# Side-chain replacements in a nanobody against an Enterobacterales transporter

Target, a transporter from Enterobacterales (possibly a single domain): MLSVRSFFAAAEGLFTDLESRIKGKRIVVLKWDAVPVLDAGGLDAFQRFVKRLPEGCELRISNLEFQPLRTMARAGIKPIPGRLTFFPNRTAALADLIS

Starting nanobody: QLQLVESGGGLVQAGGSMRLSCAASGSVSNENMGWHRQAPGKQRELVAAIISYLPLADDSVKGRFTISRDNTKNTVYLQMNSLKVEDTAVYYCARGVGFGDGADYWGQGTQVTVSS

This is the structural model for those sequences.
Amino acid sequence: MLSVRSFFAAAEGLFTDLESRIKGKRIVVLKWDAVPVLDAGGLDAFQRFVKRLPEGCELRISNLEFQPLRTMARAGIKPIPGRLTFFPNRTAALADLIS
Amino acid sequence: QLQLVESGGGLVQAGGSMRLSCAASGSVSNENMGWHRQAPGKQRELVAAIISYLPLADDSVKGRFTISRDNTKNTVYLQMNSLKVEDTAVYYCARGVGFGDGADYWGQGTQVTVSS
Repeated sequence: MLSVRSFFAAAEGLFTDLESRIKGKRIVVLKWDAVPVLDAGGLDAFQRFVKRLPEGCELRISNLEFQPLRTMARAGIKPIPGRLTFFPNRTAALADLIS
Repeated sequence: QLQLVESGGGLVQAGGSMRLSCAASGSVSNENMGWHRQAPGKQRELVAAIISYLPLADDSVKGRFTISRDNTKNTVYLQMNSLKVEDTAVYYCARGVGFGDGADYWGQGTQVTVSS
């Protein structure tokens, strides 16, 4: 799980590093509770990251704030079943992993 | 073409509660759904949205308004509590990419009037 509190300042480097770390993972949870503003650079880096997700990898977004949600929605980002899903918090994002 | 029909509006006293419904003619699961409002003389504004399992509300209504979705009924709801006179507006259900400027389907709206 990765906090993106300083997302706008290092977005491309963050996602490049994350791409190598998630190889082979089925579920990746990104907690967004410390993102005060999502700027154009951060948005572009995020969209590229989603497009490059490995086959069979699901990205789960938790704790997204209203302003970043509006920015994502205005750019056309929406849920993709089995690939991109949004949850209110980390507990909800991990709930189905408990048998 | 997806059709959205709002209902449940009307007159309510300040401090009261009201639930709006948005019946969709097709599936709304996995779609960005939102409630917007337009007060007299004001621009239409997004007040609440739901994406996947994440409901969010604008700060002006946070804690008072809750958006929810029932996928088995293809219906989106807006629960409005502790209503204020400034909540008076026409409320619109929308589906869309880019909420606000980019919604691709809009309902006809339902009037909510909050009296003091």

Both chains are numbered sequentially, without an antibody numbering scheme. All structures are computer models of the complex, and all binding outcomes are predicted from them rather than measured.

The target site spans a helix bearing Phe66, Leu69 and Ala73, a loop from Gly76 to Pro81, and a strand from Thr85 to Phe87. The nanobody's CDR2 loop lays hydrophobic side chains against the helix and strand and hydrogen-bonds to the strand's backbone. CDR1 meets the target loop, CDR3 reaches the end of the helix, and framework Leu46 rests on target Phe66 and Arg70.

Each candidate is made from, and compared with, the baseline: the best design so far, initially the starting nanobody.

## Ser52Arg and Leu54Ile

Together, Ser52Arg and Leu54Ile in CDR2 have a strongly negative predicted effect. In the baseline, Ser52 hydrogen-bonds to the backbone of target Phe86, while Leu54 nestles among target Leu64, Phe86, Phe87 and Pro88. The candidate cannot be placed reliably, so a disturbed fit along the strand is only an inference.

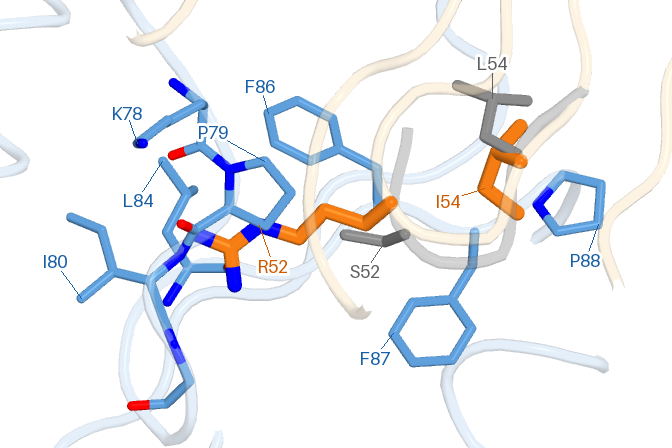
Ser52Arg and Leu54Ile overlaid on the baseline pose near target Phe86 and Phe87, with old side chains gray, new ones orange and target residues blue. These views use one predicted model apiece and draw its polar contacts as dashes; the text goes by what most predictions agree on, which may be fewer bonds.

## Leu56Phe and Val97Leu

Predicted binding is greatly reduced by Leu56Phe in CDR2 with Val97Leu in CDR3. Originally, Leu56 lies against target Phe66 and Leu69, and Val97 against target Gly76. Both replacements keep hydrophobic character but add bulk. Crowding is plausible, although no dependable pose shows it.

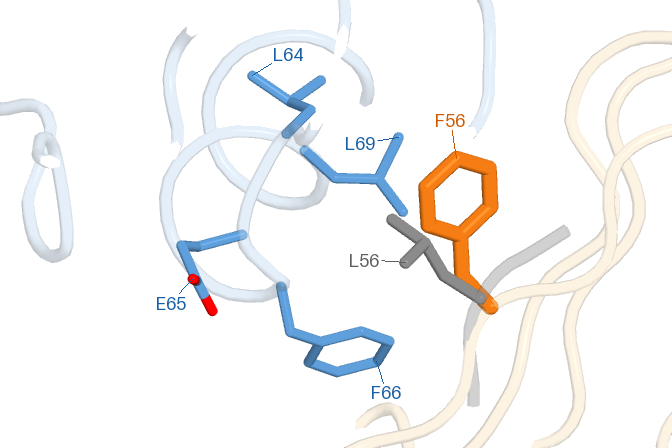
Leu56Phe beside target Leu64, Glu65, Phe66 and Leu69.

## Glu31Tyr and Gly98Thr

The pairing of Glu31Tyr in CDR1 and Gly98Thr in CDR3 is predicted to be damaging. Tyrosine cannot keep the glutamate's salt bridge to target Lys78. Threonine, less flexible than glycine, might also strain the backbone hydrogen bond to target Ala73, but the new geometry is uncertain.

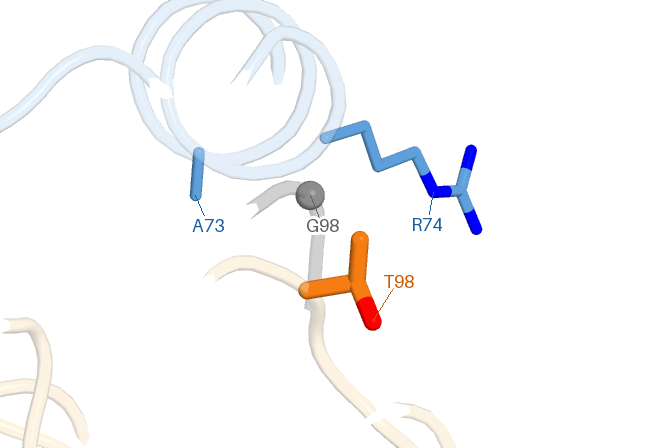
Gly98Thr near target Ala73 and Arg74.

## Ser52Ile

On its own, Ser52Ile reduces predicted binding. The small CDR2 serine fits against target Thr85 and Phe86 and hydrogen-bonds to the latter's backbone. Isoleucine is bulkier and has no hydroxyl. No trustworthy pose results, but the outcome suggests that small size, polarity or both matter here.

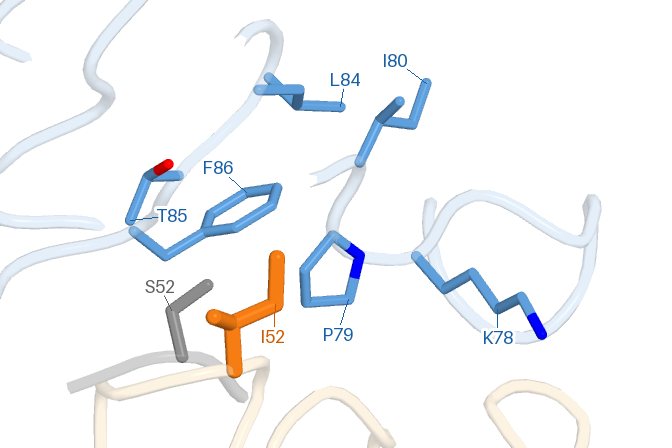
Ser52Ile overlaid on the baseline pose near target Pro79, Thr85 and Phe86.

## Leu56Trp and Gly98Gln

Leu56Trp in CDR2 with Gly98Gln in CDR3 is predicted to be severely damaging. Tryptophan may be too large for the leucine's place on target Phe66 and Leu69, and glutamine may disturb the backbone bond to target Ala73. The model is too uncertain to distinguish these explanations.

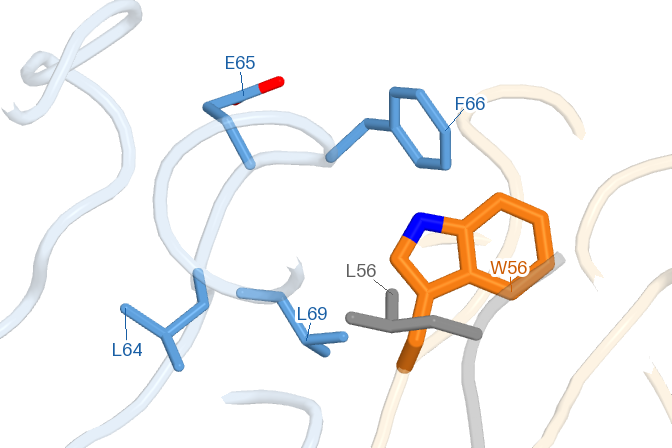
Leu56Trp beside target Phe66 and Leu69.

## Leu56His and Phe99Tyr

The predicted effect of Leu56His with Phe99Tyr is strongly negative. Histidine brings a polar ring to CDR2's hydrophobic contact with target Phe66 and Leu69, whereas Phe99 in CDR3 only grazes target Ala73 and Arg74. That makes histidine the likelier cause, though it is not tested alone and the candidate's placement is unresolved.

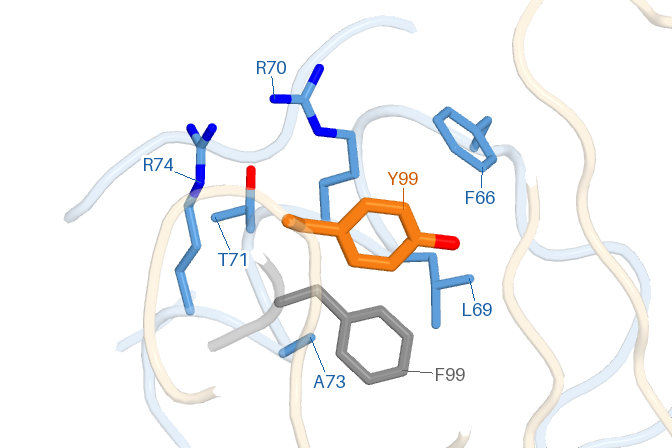
Phe99Tyr overlaid on the baseline pose near target Arg70, Ala73 and Arg74.

## Ala57Pro

The single CDR2 replacement Ala57Pro sharply reduces predicted binding. Alanine only brushes target Phe66, so direct contact explains little, and the candidate has no reliable pose. Proline restricts the backbone and removes its amide hydrogen, which may displace the binder's neighboring Leu56 and Asp58 from target Phe66.

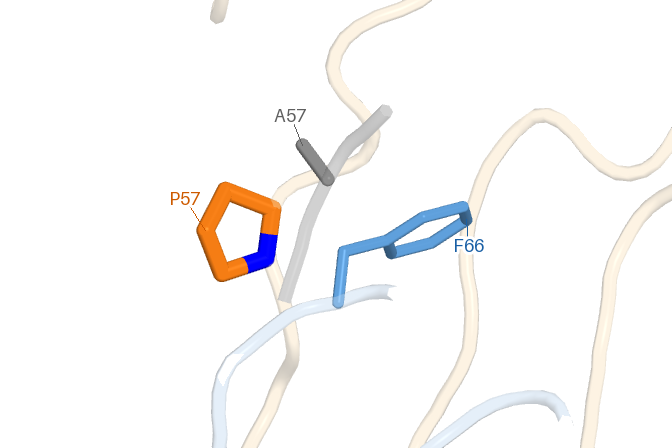
Ala57Pro next to target Phe66.

## Asn32Ile

With Asn32Ile in CDR1, predicted binding is greatly improved. Asparagine hydrogen-bonds to the backbone of target Ile77 and leans on target Lys78; isoleucine instead packs against target Ala73. Nonpolar contact with the helix appears to be worth more here than the polar bond it replaces. Ile32 is carried forward in the new baseline.

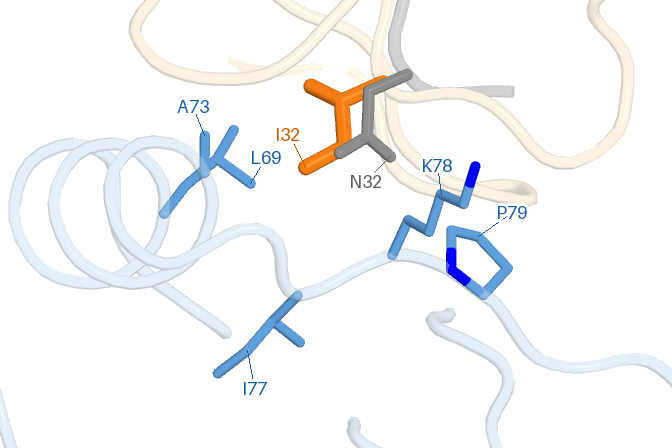
Asn32Ile among target Leu69, Ala73, Ile77 and Lys78.

## Asn30Met and Ser52Phe

Combining Asn30Met in CDR1 with Ser52Phe in CDR2 has a strongly negative predicted effect. Methionine keeps the contact with target Pro81. Phenylalanine spreads over target Pro79, Thr85, Phe86 and Phe87, but the serine's hydrogen bond disappears and binder Tyr53 leaves target Thr85. The wider contact may be poor compensation for a close fit to the strand.

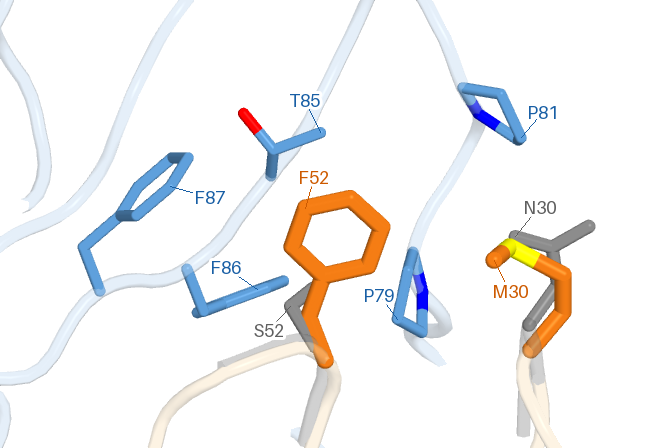
Ser52Phe and Asn30Met with target Pro79, Pro81, Thr85, Phe86 and Phe87.

## Asp101Asn

Asp101Asn in CDR3 is predicted to be tolerated, with essentially no change. Aspartate has no stable target contact, and asparagine only skims target Arg74, consistent with a peripheral position whose charge matters little. The baseline keeps Asp101.

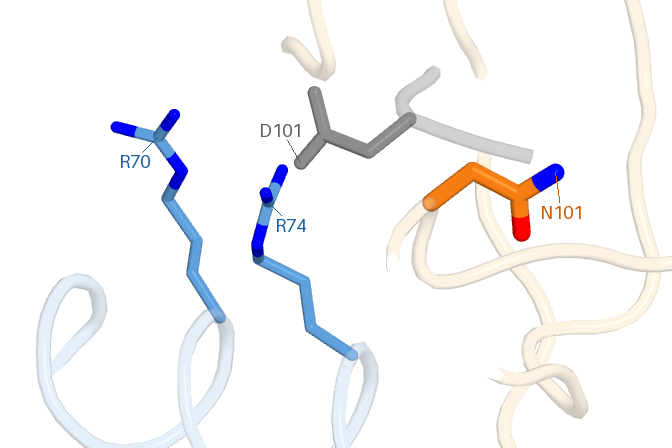
Asp101Asn near target Arg70 and Arg74.

## Ile32Leu and Ile51Arg

Predicted binding is much reduced when Ile32Leu in CDR1 accompanies Ile51Arg in CDR2. The nanobody adopts a different pose, with residue 32 moving from target Ala73 to Phe87 and Pro88. Where Ile51 sits against target Leu69, Pro79 and Phe86, arginine instead bonds to the backbone of target Asn63 and Leu64 and forms a salt bridge with target Glu65. A charge may be unwelcome in the original hydrophobic patch, prompting the move.

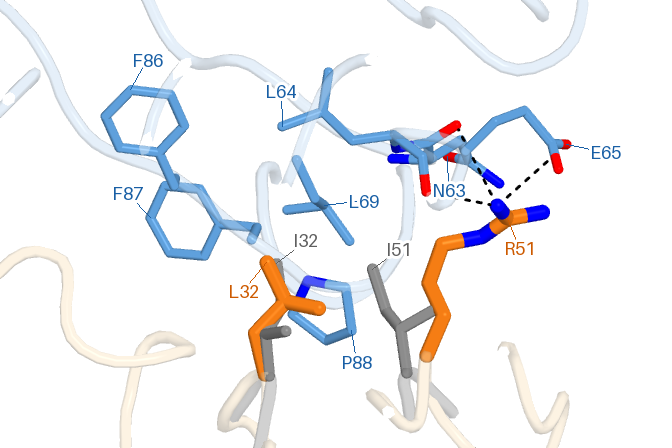
Ile51Arg and Ile32Leu near target Asn63, Glu65, Phe87 and Pro88, with the old binder overlaid on the new pose.

## Gly96Ile and Gly98Pro

The CDR3 replacements Gly96Ile and Gly98Pro are jointly predicted to be advantageous. In the baseline, Gly96 makes no lasting contact and Gly98 only grazes target Ala73. Now Ile96 lightly touches that alanine and Pro98 rests on target Arg74 and Gly76. Binder Ile32 gains contact with target Leu69, while binder Val97 loses target Ala73. Added packing and a stiffer loop could both contribute, and both replacements enter the baseline.

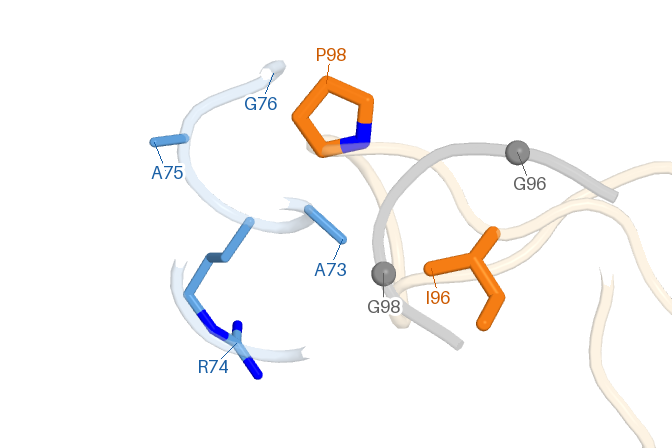
Gly98Pro and Gly96Ile along target Ala73 to Gly76, with the old binder overlaid on the new pose.

## Ile32Pro and Pro98Leu

Ile32Pro in CDR1 with Pro98Leu in CDR3 is predicted to be highly damaging. Binder residue 32 exchanges target Leu69, Ala73 and Lys78 for Pro79, and residue 98 shifts from target Arg74 and Gly76 to Ile77 and Phe86. Target Arg70 gains a salt bridge with binder Asp58 but loses binder Leu46, while binder Arg95 nears the like-charged target Lys78. The rearrangement suggests a poorer fit to the helix.

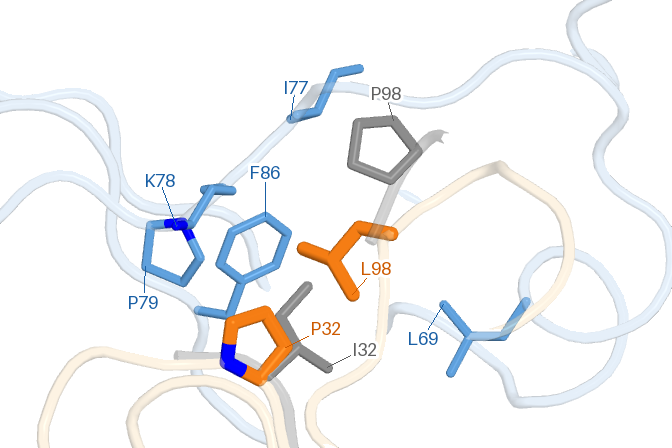
Pro98Leu and Ile32Pro near target Ile77, Pro79 and Phe86, with the old binder overlaid on the new pose.

## Ile96Phe

The predicted effect of Ile96Phe in CDR3 is negative. The ring contacts target Ala73 more fully than isoleucine does, but binder Pro98 loses its contact with target Arg74. An aromatic group here seems to gain its own packing at a neighbor's expense.

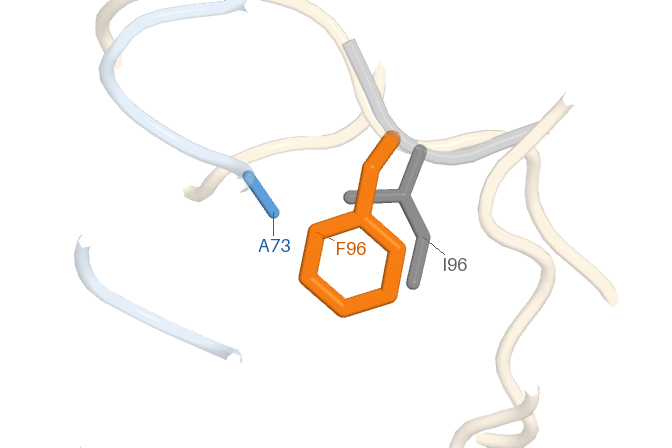
Ile96Phe beside target Ala73.

## Glu31Arg and Ser52Tyr

Glu31Arg and Ser52Tyr together greatly reduce predicted binding. In CDR1, arginine reverses the charge that pairs with target Lys78. In CDR2, a large ring replaces the serine bonded to the backbone of target Phe86. Repulsion and crowding are both reasonable explanations, without a credible pose to confirm either.

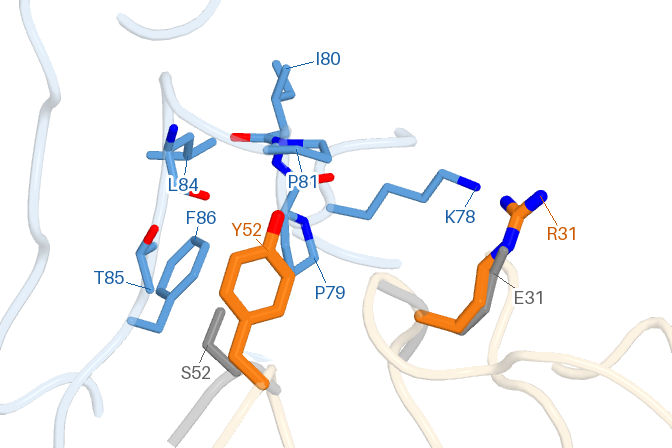
Ser52Tyr and Glu31Arg overlaid on the baseline pose near target Lys78, Thr85 and Phe86.

## Ile51Thr and Asp58Lys

For Ile51Thr with Asp58Lys, both in CDR2, the predicted effect is strongly negative. Threonine offers less hydrophobic surface to target Leu69, Pro79 and Phe86. Lysine reverses the charge of a residue resting on target Phe66, on a helix that already carries arginines. Either could be responsible, and the candidate's orientation remains uncertain.

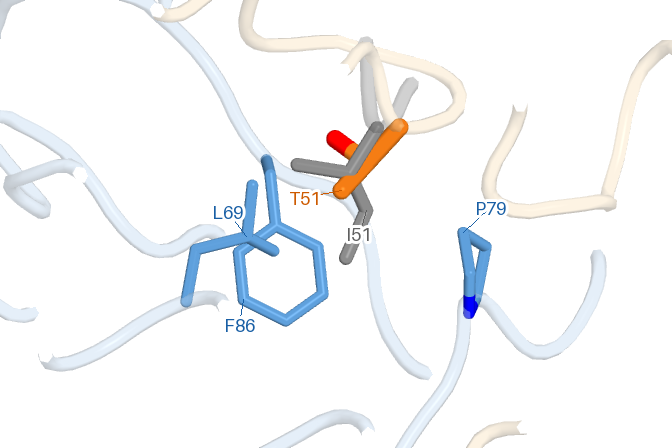
Ile51Thr overlaid on the baseline pose among target Leu69, Pro79 and Phe86.

## Ile32Phe and Leu56Gly

Pairing Ile32Phe in CDR1 with Leu56Gly in CDR2 is predicted to be very damaging. Phenylalanine keeps target Leu69 and Ala73 and trades target Lys78 for Met72 and Ile77. Glycine gives up nearly all the leucine's packing against target Leu64, Glu65, Phe66 and Leu69. Binder Asn30, Ile51 and Ser52 also lose contacts, suggesting that the gap, the ring or both unsettle the wider interface.

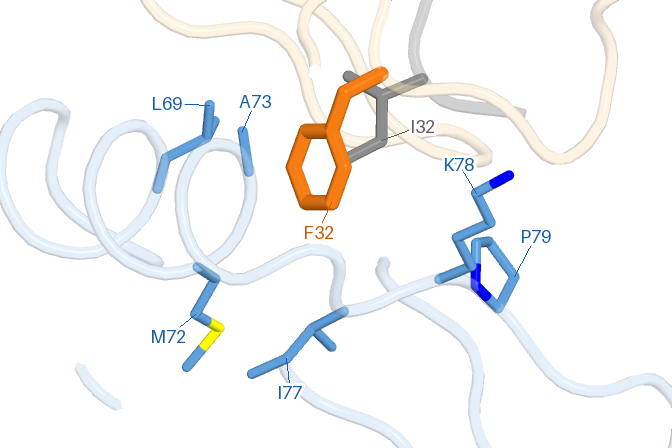
Ile32Phe among target Leu69, Met72, Ala73 and Ile77.

## Asn30His and Ile96Leu

Predicted binding is improved by Asn30His in CDR1 with Ile96Leu in CDR3. Histidine preserves the contact with target Pro81, and leucine settles against target Ala73, which isoleucine only brushes. Unlike the Phe96 candidate, this one keeps binder Pro98 on target Arg74. Better packing may outweigh the approach of binder Arg95 to the similarly positive target Lys78, though neither replacement can be credited alone. Both join the baseline.

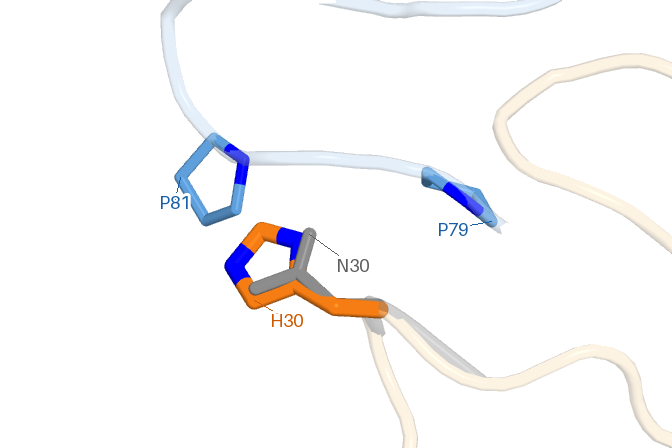
Asn30His near target Pro79 and Pro81.

## Tyr53Arg and Leu56Phe

The CDR2 pair Tyr53Arg and Leu56Phe has a strongly negative predicted effect. Arginine retains the backbone hydrogen bond to target Phe86 and the contact with target Phe87, but loses target Thr85. Phenylalanine adds target Leu64 to the leucine's contacts, while binder Asp58 separates from target Phe66. The lost tyrosine packing or the extra bulk beside the helix could account for the result, and the baseline stands.

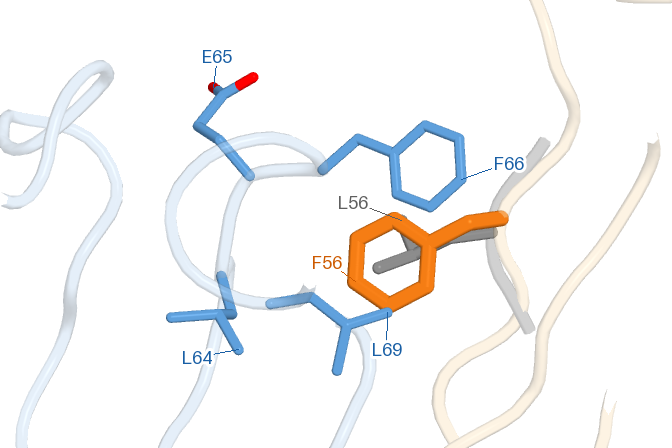
Leu56Phe against target Leu64, Glu65, Phe66 and Leu69.

## The design with Asn30His, Asn32Ile, Gly96Leu and Gly98Pro

The best design in the series is: QLQLVESGGGLVQAGGSMRLSCAASGSVSHEIMGWHRQAPGKQRELVAAIISYLPLADDSVKGRFTISRDNTKNTVYLQMNSLKVEDTAVYYCARLVPFGDGADYWGQGTQVTVSS

It differs from the start by Asn30His, Asn32Ile, Gly96Leu and Gly98Pro. Its predicted binding is greatly improved, and its interface is modeled with confidence.

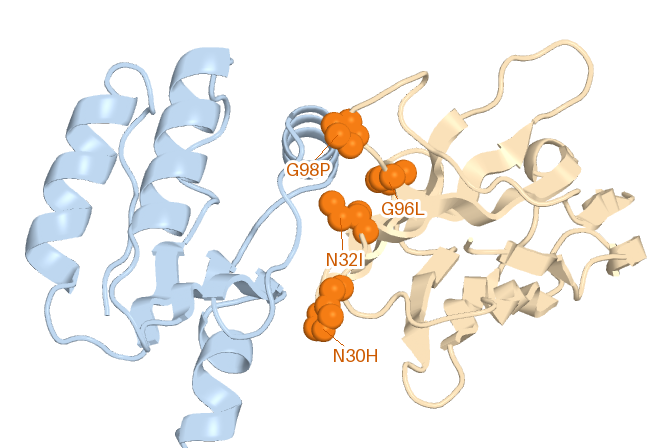
The whole final complex, with the target pale blue, the binder pale orange and the side chains of binder His30, Ile32, Leu96 and Pro98 as orange spheres.

## What this target wants from a binder

The predictions favor an aliphatic CDR2 core, with binder Ile51, Leu54 and Leu56 covering the hydrophobic surface around target Phe66, Leu69 and Phe86. Beside it, they favor a small, polar Ser52 and an aromatic Tyr53, both hydrogen-bonded to the backbone of the target strand. Binder Leu46 and Asp58 add contact with target Phe66.

In CDR1, the clearest preference is for isoleucine at position 32, facing the target helix. The best design also keeps an acidic Glu31 opposite target Lys78 and places His30 on target Pro81. In CDR3, the predictions favor moderately sized nonpolar side chains: Leu96 on target Ala73, and Pro98 on target Arg74 and Gly76. Support for binder His30, Leu96 and Pro98 comes only from paired replacements.

Single replacements argue against isoleucine at binder position 52, proline at 57 and phenylalanine at 96. Paired ones suggest, less directly, avoiding large residues at 52, polar or charged ones at 51, rings or glycine at 56, and loss of the negative charge at 31. Overall, the predictions favor side chains that fit their own space while leaving their neighbors' packing and the hydrogen bonds to the strand intact.